The surface that this minibinder covers on its target, a response regulator receiver protein from Sphingobacterium, is made up largely of helices and loops. The helices offer a mostly hydrophobic patch. Beside it runs a loop in which a proline and a phenylalanine sit between a lysine and a glutamate.

Target sequence: MDAKKVIVCDDDRHILEVLKLIVEFSGAEVLVEDDSAKLFGRLNEDRPDLLIIDLWMPNLSGQEIISKIRMDDKMKNMYILCLSASDDGEEVAMRAGANQFLPKPFEMTDILQIIENNCRNIRASA

Starting binder, 80 residues: MEEFLRKLAAFDERMFEKLPPEIQAKVEAIRERFEAMVESNASVEEMRRYARRQMRNKPLKHFALIQFAIKLYLQRQRQQ

Predicted structure:
């Protein structure tokens, strides 16, 4: 059976490790990317069931990447969770086309619930 | 969940041990503040606001995030 795949993009490598651990705990496969400029190419090669993306990153913003995904016929239906510590992050993320938003710092159980809901064919790892 | 929390705490401790002593003291203060907030049953908003203030300091950023995640989860477990 096929394991579900989550890609996580955040320029902070320590936050990436935290998110990686959470996704692994859920039983999904995880790929991490710390460079927003490389993300779109990676998405073409490794189409995830869920993209978790930071909103504000130095090269390409999460807003720009989300907009590009929504304009691409092959990827426009990708489920996208956006994270941000900014006060207006939810409005910006949802306008760009994100499916959900969570504030930073996030609750672990919110991440786990989102993965469960959006990666329905994730096999129990046990 | 217990095993996962231990893995997260172990990662947090490995990163803590690499810090200069003056930064370690600031991380310990963050840990103590979260412990106090759990004991006083602080709101999620109060805990998040404190965490965000600490996250403005780059060396402290992920320690504040990890403490928020762990301590909020533990606080909620006490209430069940």
């Amino acid at each position: 059976m096929d394991a579900k795949k989550v890609i996580v993009c955040d320029d902070d490598r320590h936050i990436l490790e935290v998110l990686k651990l959470i996704v692994e705990f859920s039983g999904a496969e995880v790929l991490v990317e710390d460079d927003s400029a490389k993300l779109f190419g990676r998405l073409n090669e490794d189409r995830p069931d869920l993209l978790i993306i930071d909103l504000w990153m130095p090269n390409l913003s999460g807003q720009e990447i989300i907009s590009k995904i929504r304009m691409d016929d092959k990827m426009k239906n990708m489920y996208i969770l956006c994270l941000s510590a900014s006060d207006d992050g939810e409005e910006v993320a949802m306008r760009a086309g994100a499916n959900q938003f969570l504030p930073k710092p996030f609750e672990m159980t919110d991440i786990l619930q989102i993965i469960e809901n959006n990666c329905r064919n994730i096999r129990a790892s046990a | 969940m217990e095993e996962f929390l231990r893995k997260l705490a172990a990662f947090d401790e490995r990163m803590f041990e690499k810090l200069p002593p003056e930064i370690q003291a600031k991380v310990e203060a963050i840990r103590e503040r979260f412990e106090a907030m759990v004991e006083s049953n602080a709101s999620v908003e109060e805990m998040r606001r404190y965490a965000r203030r600490q996250m403005r300091n780059k060396p402290l950023k992920h320690f504040a995030l990890i403490q928020f995640a762990i301590k909020l989860y533990l606080q909620r477990q006490r209430q069940q």

None of these binders has been made or assayed, so all structures and binding effects are computed.

Binder helix 1 lies along the target helix carrying His14, Val18, Leu21 and Phe25. Helix 3 meets the target loop around Pro105, and helix 4 spans both regions, reaching target Glu107, Met108 and Thr109. Each mutant is compared with the parent sequence, meaning the best design up to that point.

Changing methionine 15 to glycine in binder helix 1 is predicted to destabilize the complex. The methionine rests against target His14, and the mutant cannot be placed reliably on the target. Glycine removes the side chain and tends to loosen helices, either of which could explain the loss.

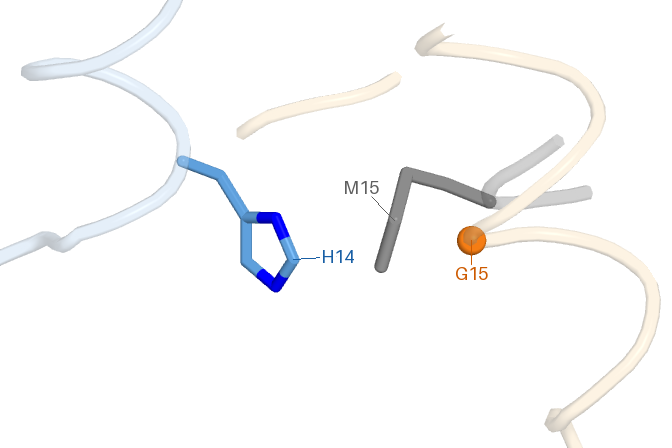
Methionine 15 to glycine beside target His14, with the old side chain in gray, the new residue in orange and the target in blue. Here and below, any dashes link polar atoms that lie close in one sampled model; the description keeps to bonds found in a majority of the models.

With phenylalanine 11 to histidine, also in helix 1, computed binding stays about level. Phenylalanine touches target His14 and Glu17, while histidine keeps only Glu17. Elsewhere, binder Leu8 gains target Leu21 and binder Leu5 loses target Met108. A smaller, more polar ring seems tolerable next to these polar residues, but the parent sequence keeps Phe11.

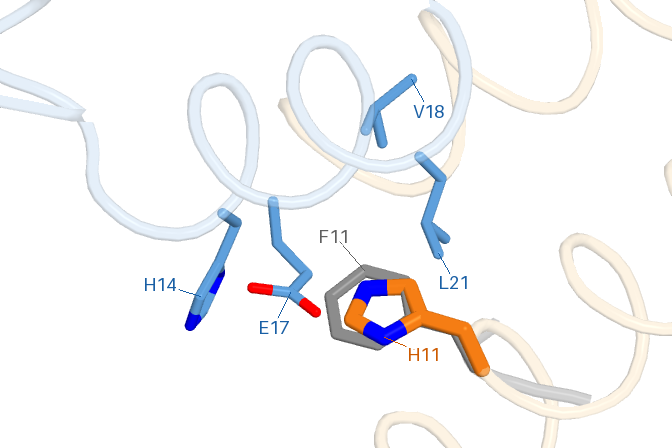
Phenylalanine 11 to histidine, with target His14, Glu17, Val18 and Leu21.

In helix 4, phenylalanine 68 to serine is expected to hurt badly. The original ring lies against target Pro105 and Phe106, and no dependable binding mode emerges without it. Aromatic rings pair well with both residues, and a small hydroxyl side chain probably leaves them uncovered.

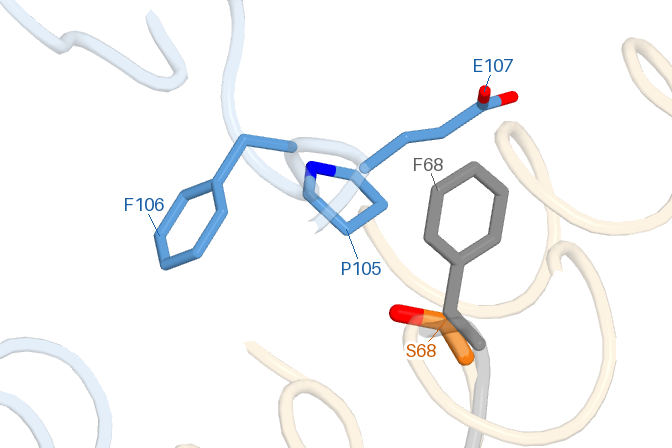
Phenylalanine 68 to serine, with target Pro105, Phe106 and Glu107.

When the change is instead phenylalanine 68 to tryptophan, predicted affinity decreases. Whether the larger ring still meets target Pro105 and Phe106 is unclear, because the modelled arrangement is uncertain. The penalty is milder than with serine, suggesting that aromatic character counts but size must also fit.

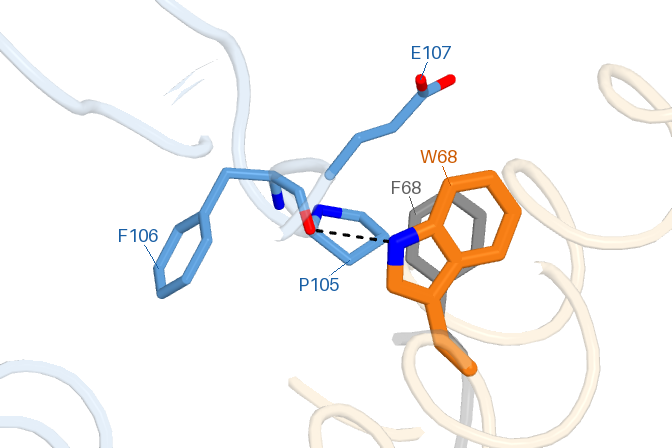
Phenylalanine 68 to tryptophan, with target Pro105, Phe106 and Glu107.

Histidine 62 to glutamine, in helix 4, leaves predicted affinity essentially unchanged. Histidine both contacts target His14 and hydrogen bonds to it, whereas glutamine keeps the contact without the bond. That bond apparently adds little, as is common where water competes for polar groups. His62 stays.

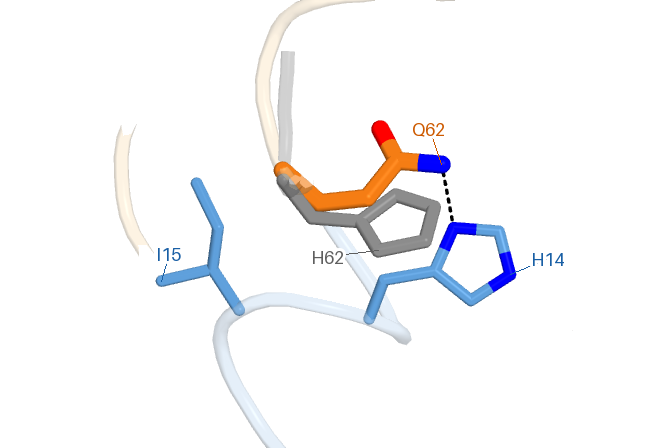
Histidine 62 to glutamine, with target His14 and Ile15.

Farther along helix 4, arginine 76 to glutamate makes computed binding go down. Arginine forms a salt bridge with target Glu107. The mutant's contacts are uncertain, but reversing the charge presumably turns attraction into repulsion.

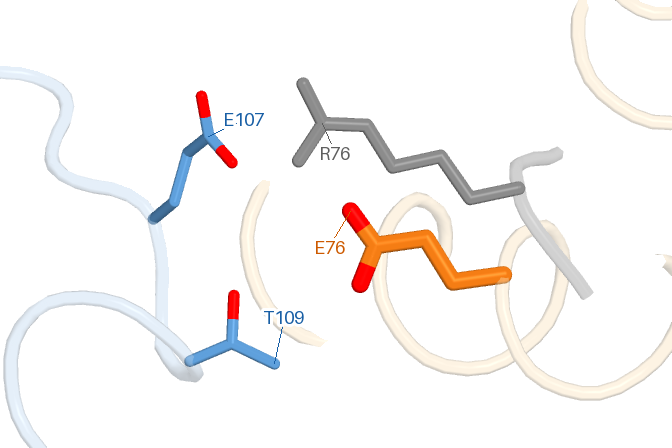
Arginine 76 to glutamate, with target Glu107 and Thr109.

After methionine 55 to glutamate in helix 3, the modelled interface deteriorates sharply. Methionine lays its flexible, nonpolar chain against target Pro105, while the mutant finds no convincing fit. A carboxylate there would likely have to shed water with nothing on the proline ring to compensate.

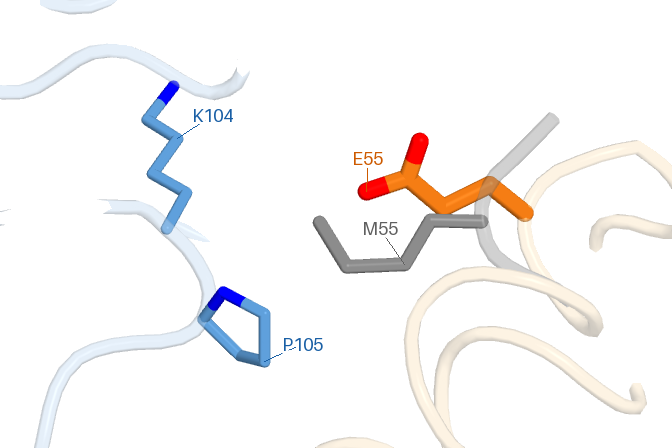
Methionine 55 to glutamate, with target Lys104 and Pro105.

Alanine 69 to valine, in helix 4, is predicted to stabilize the complex. Alanine touches target Met108, whereas valine reaches target Phe106. Other contacts shift too: binder Met1 gains target Met108 as binder Leu5 loses it, binder Lys7 meets target Leu21, binder Leu65 trades target Ile15 for Val18, and binder Arg52 leaves target Ala85. The extra methyl groups plausibly fill spare hydrophobic space. Val69 enters the parent sequence.

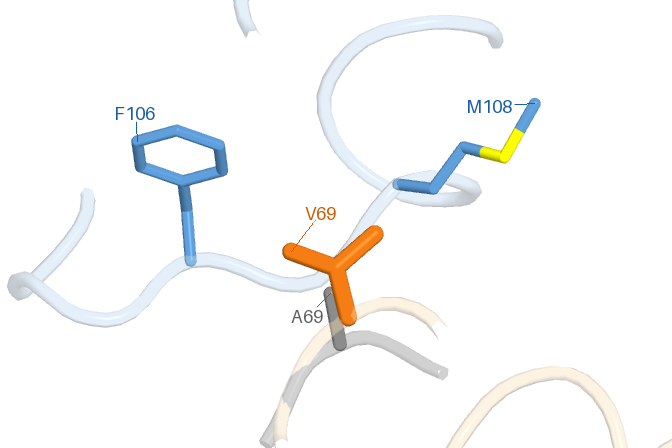
Alanine 69 to valine, with target Phe106 and Met108.

On this background, arginine 52 to leucine in helix 3 decreases predicted affinity greatly. The arginine hydrogen bonds to the backbone of target Lys104. No trustworthy complex is obtained for the mutant, but a leucine side chain cannot donate that bond, which may account for the loss.

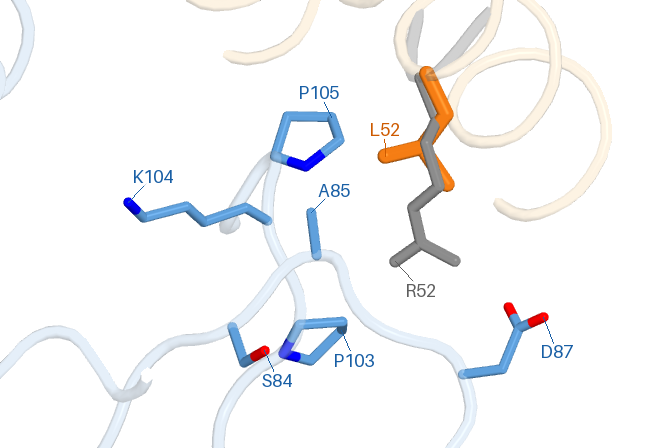
Arginine 52 to leucine, overlaid on the parent's pose, with target Asp87, Lys104 and their neighbours.

Changing the adjacent alanine 51 to glutamate is predicted to destabilize the complex severely. The alanine methyl group sits against target Pro105, and the mutant's placement is unresolved. Either charge or added bulk could be responsible.

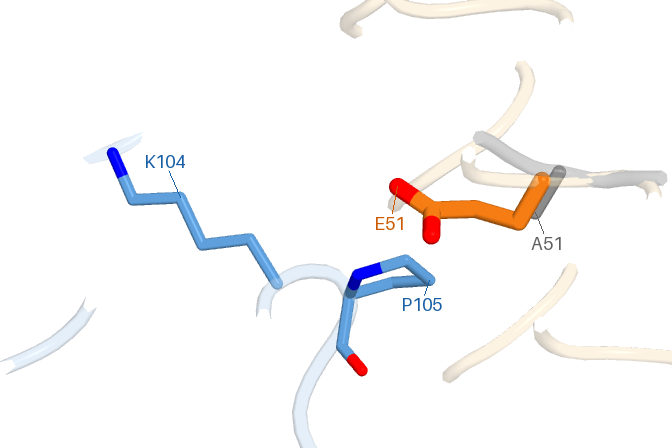
Alanine 51 to glutamate, overlaid on the parent's pose, with target Lys104 and Pro105.

With alanine 51 to leucine, computed binding also goes far down, again without a reliable structure. Leucine is nonpolar and should suit target Pro105 chemically. Since charged and hydrophobic replacements both fare poorly, the likeliest reading is that there is room only for a small side chain.

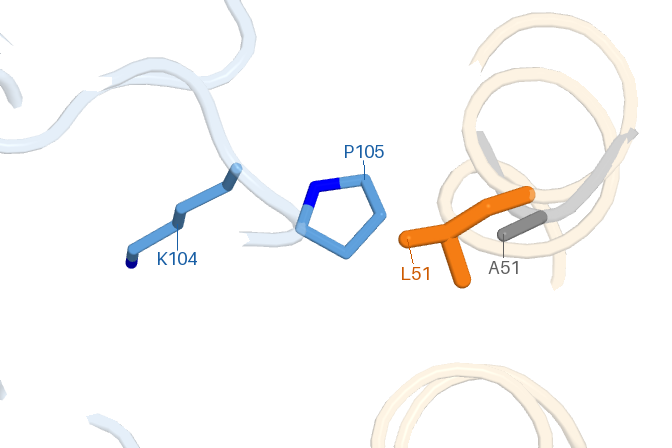
Alanine 51 to leucine, overlaid on the parent's pose, with target Lys104 and Pro105.

Arginine 52 to asparagine is expected to hurt a great deal. Its binding geometry is uncertain, but asparagine, although a hydrogen bond donor, is probably too short to reach the backbone of target Lys104. Together with the leucine mutant, this suggests a need for arginine's long polar reach, its charge, or both.

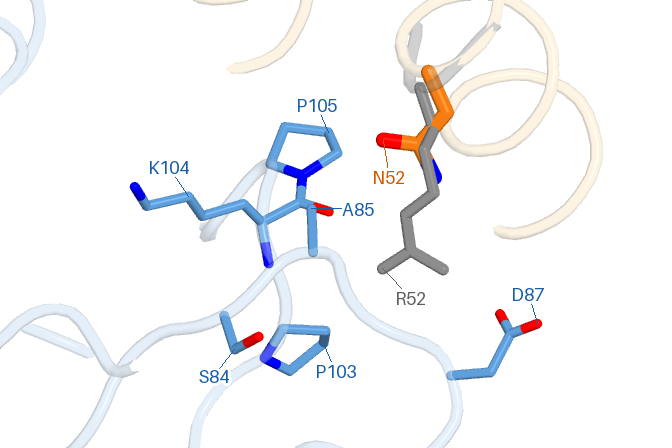
Arginine 52 to asparagine, with target Asp87, Lys104 and their neighbours.

Back in helix 4, phenylalanine 68 to isoleucine makes the modelled interface deteriorate drastically. In the current parent the ring contacts target Pro105, Phe106 and Glu107, while the mutant has no well-defined position. Hydrophobicity alone seems insufficient. Serine, tryptophan and isoleucine all point to a site suited to a flat ring of phenylalanine's size.

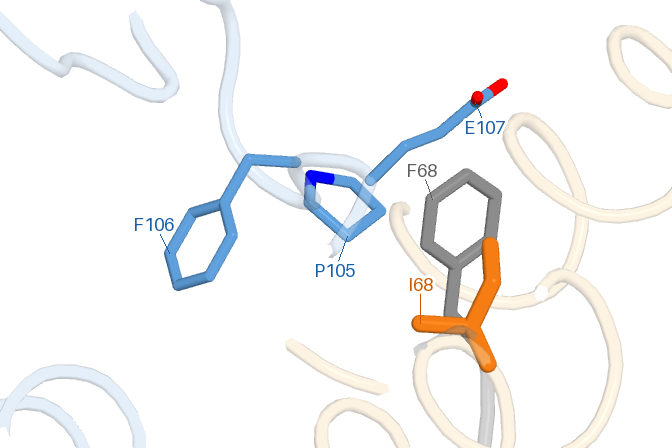
Phenylalanine 68 to isoleucine, with target Pro105, Phe106 and Glu107.

For arginine 48 to phenylalanine in helix 3, predicted affinity decreases steeply. Arginine lies against target Pro105, hydrogen bonds to its backbone and forms a salt bridge with target Glu107. The mutant cannot be positioned with confidence. A phenyl ring might supply packing, but it offers neither polar interaction, which is the probable cost.

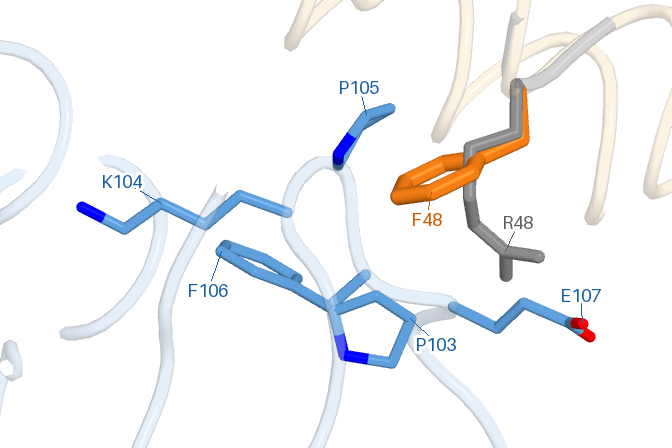
Arginine 48 to phenylalanine, overlaid on the parent's pose, with target Pro103 through Glu107.

Tyrosine 73 to glutamine, in helix 4, is expected to help greatly. Tyrosine leans on target Met108 in the parent, whereas glutamine only grazes Met108 and Thr109. Meanwhile binder Leu65 regains target Ile15, and binder Arg76 adds a hydrogen bond to target Thr109. Glutamine's own contacts do not explain the gain; removing the bulky ring may let the helix settle better. Gln73 joins Val69 in the parent sequence.

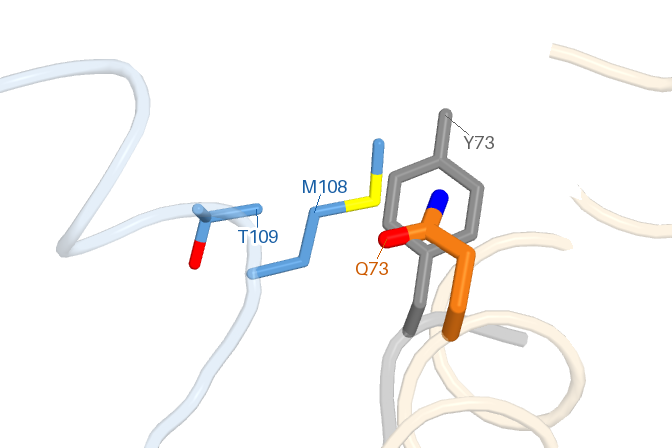
Tyrosine 73 to glutamine, with target Met108 and Thr109.

With phenylalanine 4 to leucine in helix 1, the modelled interface improves. Both side chains nestle against target Leu21, Ile22, Phe25 and Met108. Elsewhere, binder Phe11, Arg48 and Val69 pick up target Val18, Pro103 and Met108 respectively, while binder Met55 loses a contact with target Lys104. Leucine may cover the same patch with less bulk, letting its neighbours approach. The change is kept.

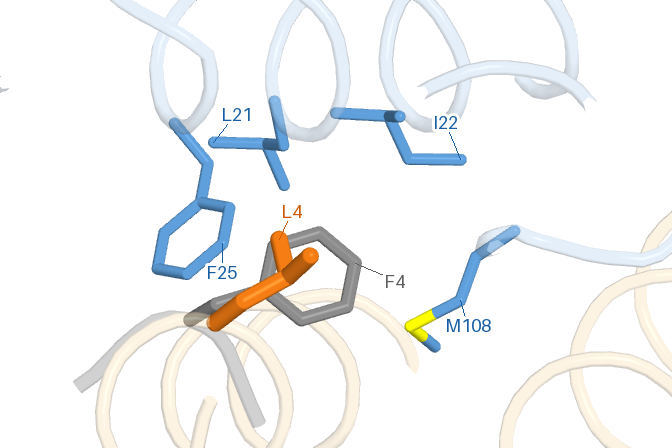
Phenylalanine 4 to leucine, with target Leu21, Ile22, Phe25 and Met108.

The best design of the series thus carries Leu4, Val69 and Gln73, and its predicted binding is far better than that of the starting binder.

Final sequence: MEELLRKLAAFDERMFEKLPPEIQAKVEAIRERFEAMVESNASVEEMRRYARRQMRNKPLKHFALIQFVIKLQLQRQRQQ

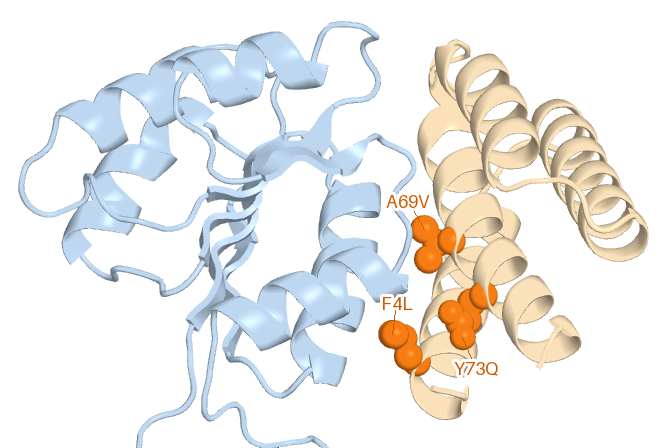
The whole final complex, with the target in pale blue, the binder in pale orange and the side chains that differ from the start as orange spheres.

Against this target, the predictions favor a close fit around the loop from Lys104 to Glu107. Target Pro105 is best surrounded by a small residue at binder position 51, a nonpolar chain such as methionine at 55 and phenylalanine at 68. Binder arginines supply the polar anchors. In the final model, Arg48 and Arg52 hydrogen bond to the loop's backbone and pair with target Glu107 and Asp87 respectively, and Arg76 also pairs with Glu107.

On the target's hydrophobic patch, the predictions favor moderately sized aliphatic side chains, leucine at binder position 4 and valine at 69, with glutamine preferred to tyrosine nearby at 73. Beside target His14, binder Met15 is worth keeping, while positions 11 and 62 tolerate the polar replacements tried. The changes expected to hurt, and so best avoided, are glutamate at binder position 55 or 76, added bulk at 51, loss of arginine at 48 or 52, a different size or shape at 68, and glycine at 15.